Substitutions in a nanobody against a BrnT family toxin

The target is a BrnT family toxin from Planctomycetota, possibly a single domain of it: MIQQGRPVASFSELIGVPFYFYQWDNENEQHVAEHGITSEEFEEVVSDPVETQQSQSSGRPMAFGYTASGKYLACVYEFLDDVTVYPITAYEVED

The starting nanobody, numbered sequentially along its chain, is: QVQLQESGGGLVQAGGSLRLSCAASGNSRALYIAGWYRQAPGKEREFVAAIYGSGRTYYADSVKGRFTISRDNAKNTVYLQMNSLKPEDTAVYYCASGSYNYWGQGTQVTVSS

A model of the two together, with the target as the first chain:
Amino acid sequence: MIQQGRPVASFSELIGVPFYFYQWDNENEQHVAEHGITSEEFEEVVSDPVETQQSQSSGRPMAFGYTASGKYLACVYEFLDDVTVYPITAYEVED
Amino acid sequence: QVQLQESGGGLVQAGGSLRLSCAASGNSRALYIAGWYRQAPGKEREFVAAIYGSGRTYYADSVKGRFTISRDNAKNTVYLQMNSLKPEDTAVYYCASGSYNYWGQGTQVTVSS
């Protein structure tokens, strides 16, 4: 089970905003790229995930889903505010 | 740096139409996730419409059936076609980039009765 603690609804479902704002900077873009993942792929997963969860110990949300090319990713992020996501890392997950 | 420039606002009679444009410069992905918000005097900014990278669109209930969001990737531009305009649509309309948390300066739409 990839769920750790309580399930997390998407940010937009909770507050009625249709999409997140993503705070990309050089560091986090480069970090996900080191895993072979683009910011577009990250956004595809986080904006329409198959599953989300939130660690009770850290509070960091994690989204799981497919990119358009069929990769299955785990995407880790933090909320900077009610509508803004700061991407942390992402990695491909085996089916 | 990404810059978003709205255009197409103006004064229009109720029942009329306007098309707003939002052109992005500096980053070809700036409008991959994009939206329109509006703010009337003395009110909070409210959601109008959004378009995702997949092409999926969302609309506020108050504009469904009257407004259409679209994107032209070749021009790095997002549009808001506004039909059947009402006085309550009067507001400053803002383009927003979801991918990089950028906002335009806004364009005024005024609908007279």

All structures and binding effects described here come from computation, not from measurement.

The first design carries Y32R in CDR1. With the starting nanobody as the baseline, predicted affinity stays about the same. Arginine offers a positive charge in place of an aromatic ring, but neither version can be placed reliably on the target, so no contact can be assigned. The starting sequence remains the current lead.

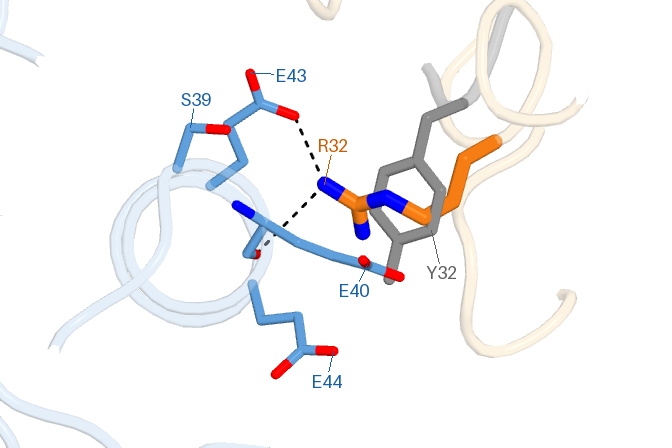
Y32R near target S39, E40, E43 and E44, with the old side chain in gray, the new one in orange and target residues in blue. These views use one predicted model apiece and draw its polar contacts as dashes; the text counts only contacts that most of the models share.

The variant combining Y32R with Y58D in CDR2 shows better predicted binding and becomes the current lead. A defined complex now emerges. Binder R32 hydrogen-bonds to target S39, rests against S39 and E40, and forms a salt bridge with E43, a natural fit for an acidic helix. Binder D58 only grazes target P18. Since Y32R alone changes little, the gain appears to need Y58D, even though arginine makes the more conspicuous contacts.

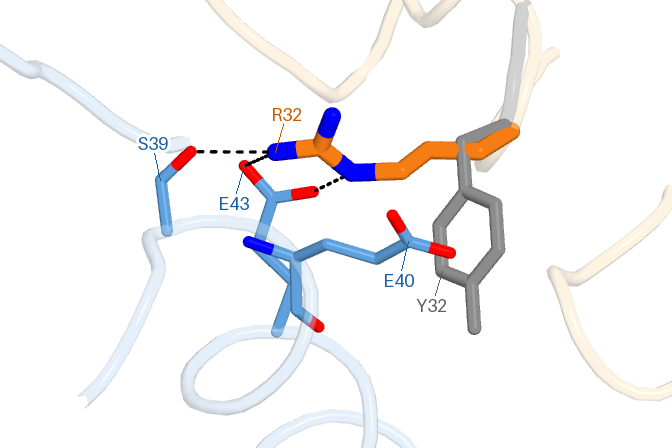
Y32R with target S39, E40 and E43, the old binder laid onto the new pose.

Once S99Y and Y102F are in CDR3, affinity is expected to be far lower, and the pair is dropped. In the current lead, binder S99 hydrogen-bonds to target E43, while binder Y102 makes no lasting contact. The variant has no dependable binding geometry. A bulky ring may not fit where serine reaches the glutamate, though the effects of the two substitutions cannot be separated.

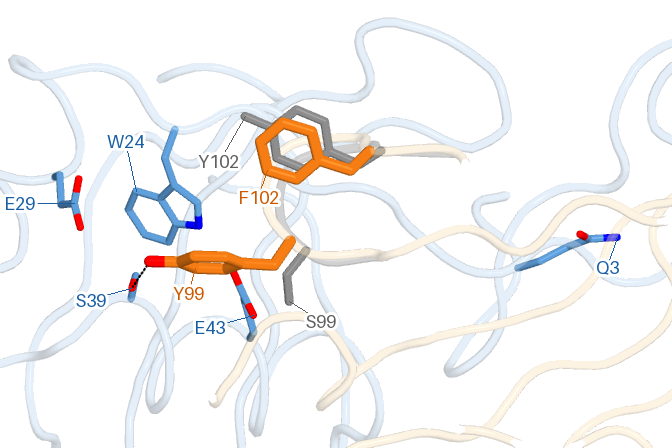
S99Y and Y102F with target Q3, W24, E29, S39 and E43.

Y52D in CDR2 with Y100F in CDR3, against the current lead, is predicted to bind much more weakly. Binder Y52 ordinarily lies against target F19 and hydrogen-bonds to the backbone of P18. Binder Y100 contacts target W24, hydrogen-bonds to E29 and pairs backbone to backbone with Y22. Aspartate gives up an aromatic surface and phenylalanine a hydroxyl, and either loss could explain why the complex is no longer well defined. Neither substitution is kept.

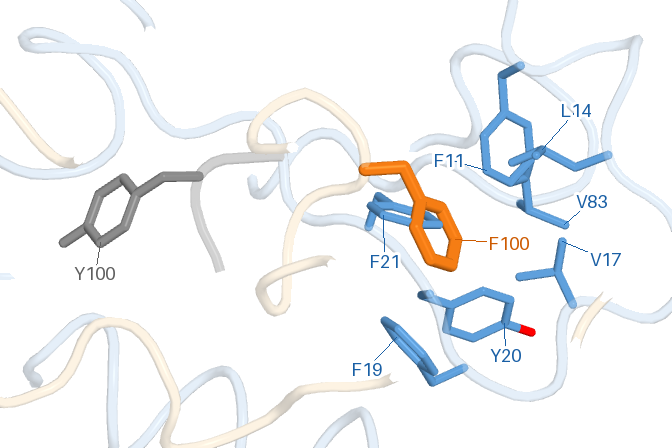
Y100F with target F11, L14, V17, F19, Y20, F21 and V83, the variant laid onto the earlier design's pose.

Relative to the current lead, G98K in CDR3 sharply lowers predicted affinity and is set aside. Binder G98 makes a main-chain hydrogen bond with the backbone of target Y22, whereas the lysine variant finds no convincing placement. Such a bond draws two chains close together, and there may be no room for a side chain, even one whose charge suits an acidic target.

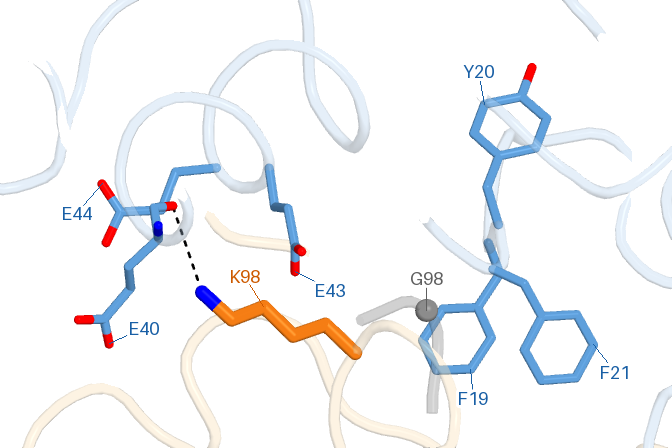
G98K with target F19, Y20, F21, E40, E43 and E44.

The I33N variant, altered in CDR1, shows better computed binding and takes over as the current lead. Isoleucine sits against target F19, Y22 and E43, while asparagine hydrogen-bonds to E43. The nanobody also shifts, and its framework residues E44 and R45 lose their contacts with target L14 and I15, including a backbone hydrogen bond. An amide is plausibly a better neighbor for a carboxylate than a hydrocarbon is, although the repositioning may also contribute.

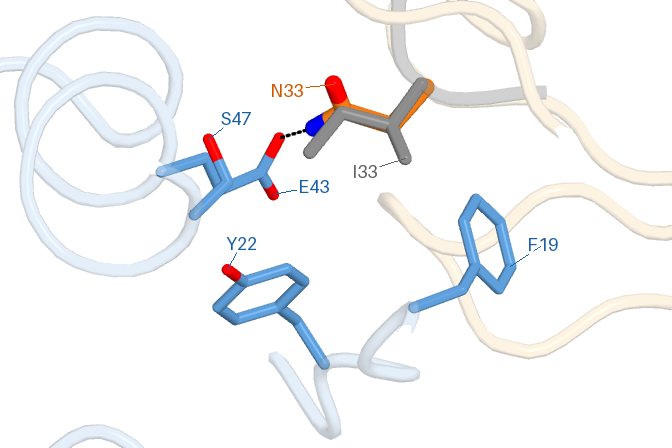
I33N with target F19, Y22, E43 and S47.

With G35Y in CDR1 and G98D in CDR3, affinity is expected to be much lower, so the current lead stands. Binder G35 lightly touches target F19, and binder G98 holds the backbone bond to Y22. With both replaced, no reliable complex forms in the model. Crowding is a reasonable explanation, and aspartate also brings negative charge to an acidic target, but neither substitution can be singled out.

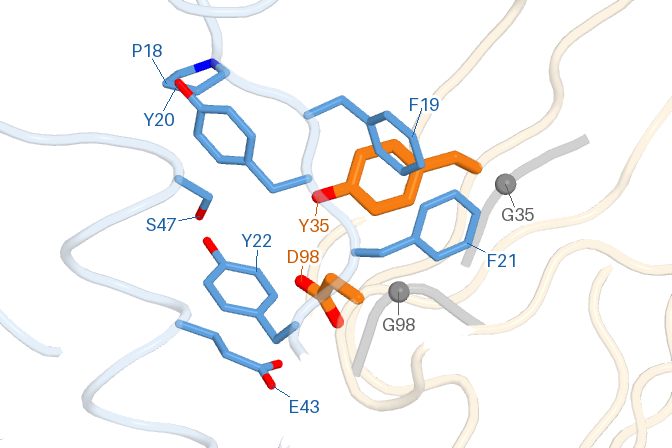
G35Y and G98D with target P18, F19, Y20, F21, Y22, E43 and S47.

A34V in CDR1 is predicted to bind more strongly than the current lead, and it is carried forward. Alanine and valine alike only brush target F19. Elsewhere, binder N33 gains contact with F19, and binder R29 loses a salt bridge to target E40. Position 34 usually faces the core of a nanobody, so valine may act indirectly, bracing the segment that presents R32 and N33.

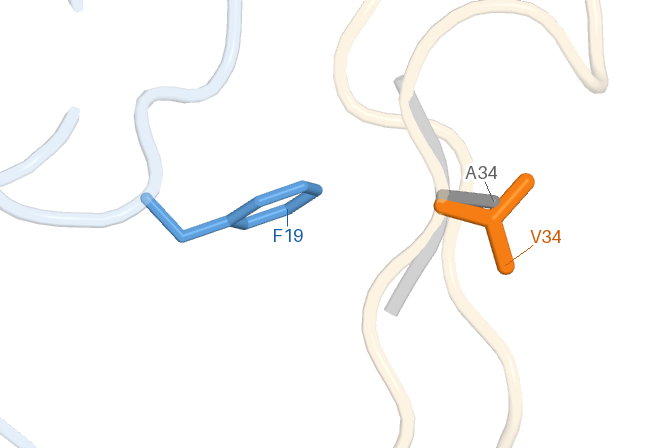
A34V with target F19, the old binder laid onto the new pose.

Taking the current lead as the baseline, G35D in CDR1 with Y52R in CDR2 greatly lowers predicted affinity, and both are discarded. Binder G35 sits at the edge of target F19, and binder Y52 now rests against F19 and S47. The variant cannot be positioned with confidence. Both substitutions put a charge beside the same nonpolar ring, which is probably unfavorable, though their separate shares are unknown.

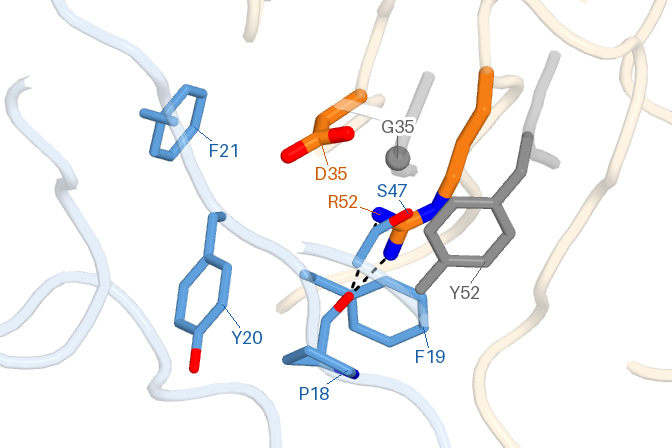
G35D and Y52R with target P18, F19, Y20, F21 and S47.

The D58Y variant, which restores the original CDR2 tyrosine, shows far poorer predicted binding, so D58 stays. Aspartate has no persistent target contact here, while tyrosine reaches target V17, and binder Y52 regains its hydrogen bond to the P18 backbone. However, binder R32 loses its hydrogen bond to target S39, N33 leaves F19, and R56 loses its bond to the backbone of S47. The ring seems to favor contacts around V17 at the expense of more valuable ones. A residue can thus matter with little or no contact of its own.

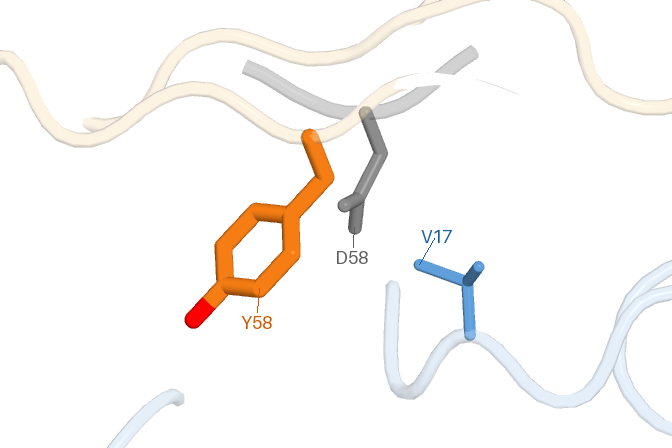
D58Y with target V17.

Once R29G is in CDR1, computed affinity is essentially unchanged, and the current lead is retained. Binder R29, at this stage paired with target E29 in a salt bridge, gives way to a glycine with no stable contact. That bridge apparently contributes little, as is common for flexible, exposed ion pairs.

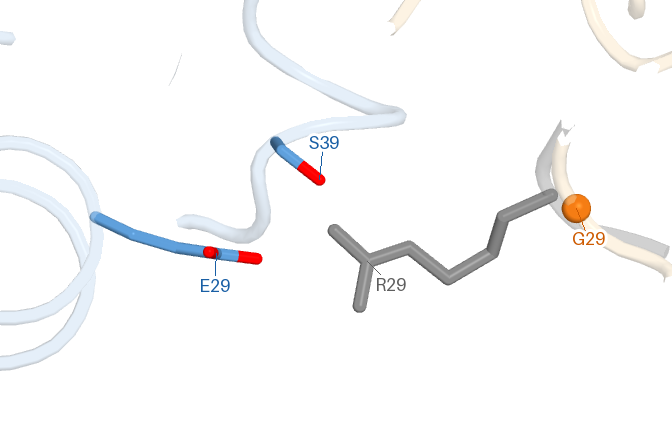
R29G with target E29 and S39.

V34G in CDR1 versus the current lead is predicted to be much weaker, and valine is kept. Both residues only skim target F19, so the contacts do not explain the difference. The order of valine over alanine, with glycine also well below valine, fits the idea that this side chain supports the binder's own structure.

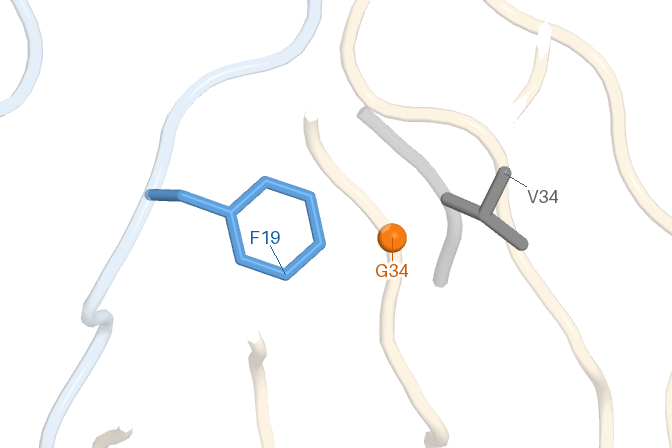
V34G with target F19.

Compared with the current lead, G98T in CDR3 steeply lowers predicted affinity and is not adopted. Where glycine bonds to the backbone of target Y22, threonine leaves the binding geometry unresolved. A small neutral residue fails just as lysine does, which points to a need for glycine's minimal size or backbone freedom.

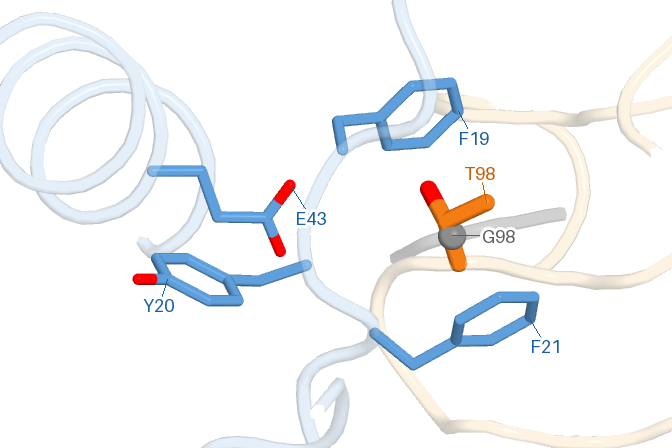
G98T with target F19, Y20, F21 and E43.

The variant with R29N in CDR1 and G53S in CDR2 shows better modelled binding and becomes the current lead. Binder position 29 trades its salt bridge with target E29 for a glancing contact with E40. Binder position 53, previously without a regular partner, now just reaches target E40 and E44. Small polar groups may suit the rim of this acidic helix, but such light contacts hardly explain the gain, and neither substitution can be credited alone.

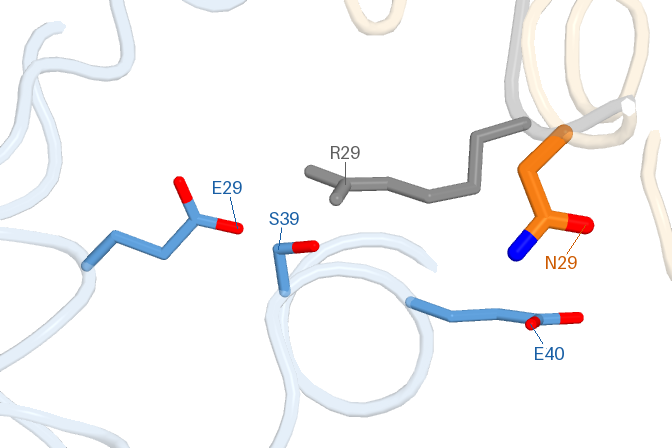
R29N with target E29, S39 and E40.

Once G35L is in CDR1, affinity is expected to be far lower, and glycine is retained. Leucine turns a slight touch on target F19 into packing against F11, I15 and F19. The nanobody moves, bringing its R45 against target F11, F47 against I15 and S53 against E44, but its framework Y37 loses both F19 and F21. The added bulk seems to displace the binder from a better fit.

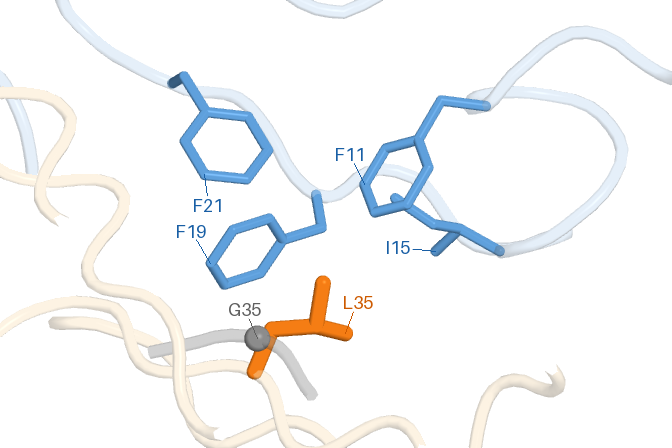
G35L with target F11, I15, F19 and F21.

G35M, set against the current lead, is predicted to be much weaker and is also left out. Methionine reaches target P7, F11, F19 and F21, and the binder shifts so that its Y37 meets target F11, D58 meets V17 and Y100 meets W24. Binder Y37 again leaves F19 and F21, and R56 leaves target D48. Even a flexible hydrophobic side chain appears to fill space that the target's rings need.

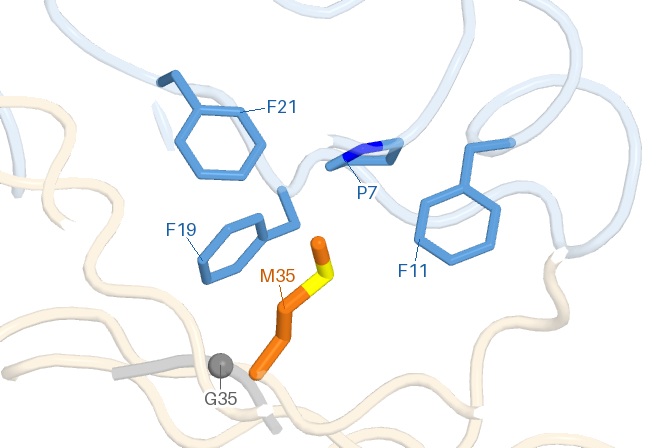
G35M with target P7, F11, F19 and F21.

The best design overall carries R29N, Y32R, I33N, A34V, G53S and Y58D. It has a confidently modelled interface and is predicted to bind far better than the starting nanobody.

Its sequence is: QVQLQESGGGLVQAGGSLRLSCAASGNSNALRNVGWYRQAPGKEREFVAAIYSSGRTDYADSVKGRFTISRDNAKNTVYLQMNSLKPEDTAVYYCASGSYNYWGQGTQVTVSS

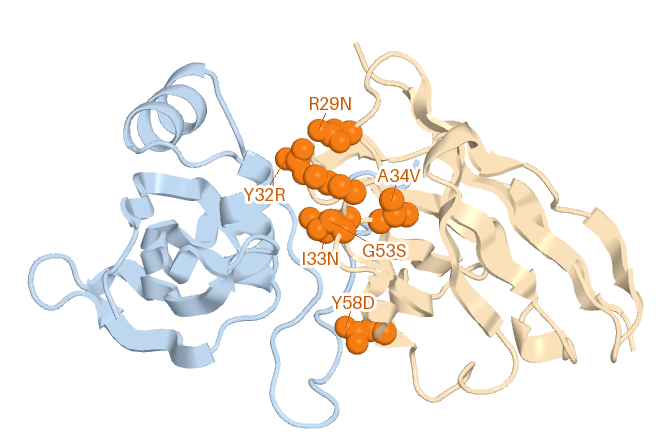
The final complex, with the target in pale blue, the binder in pale orange and side chains that differ from the start as orange spheres.

The predictions favor a binder that cradles the target's loop residues F19 and F21 in a largely nonpolar surface. Binder N33, Y37, F47, A50 and Y52 surround F19, while Y37, A96, N101 and W103 meet F21. Glycine is preferred at binder position 35, apparently to leave room for these rings, and at 98, where the backbone bonds to target Y22. The acidic helix calls for positive charge and hydrogen-bond donors: binder R32, N33 and S99 converge on target E43, and R32 also engages S39 and E40. Binder R56 adds a hydrogen bond to the backbone of target S47 and rests against D48.

The predictions also favor valine at binder position 34 and aspartate over tyrosine at 58, both probably acting indirectly, while position 29 needs no positive charge. They argue against side chains at 35 or 98 and against glycine at 34, and, less certainly because these were changed only in pairs, against charge at 52 or bulk at 99. Extra hydrophobic contact around target F11, I15 and V17 is disfavored when it costs the fit around F19, F21 and the helix.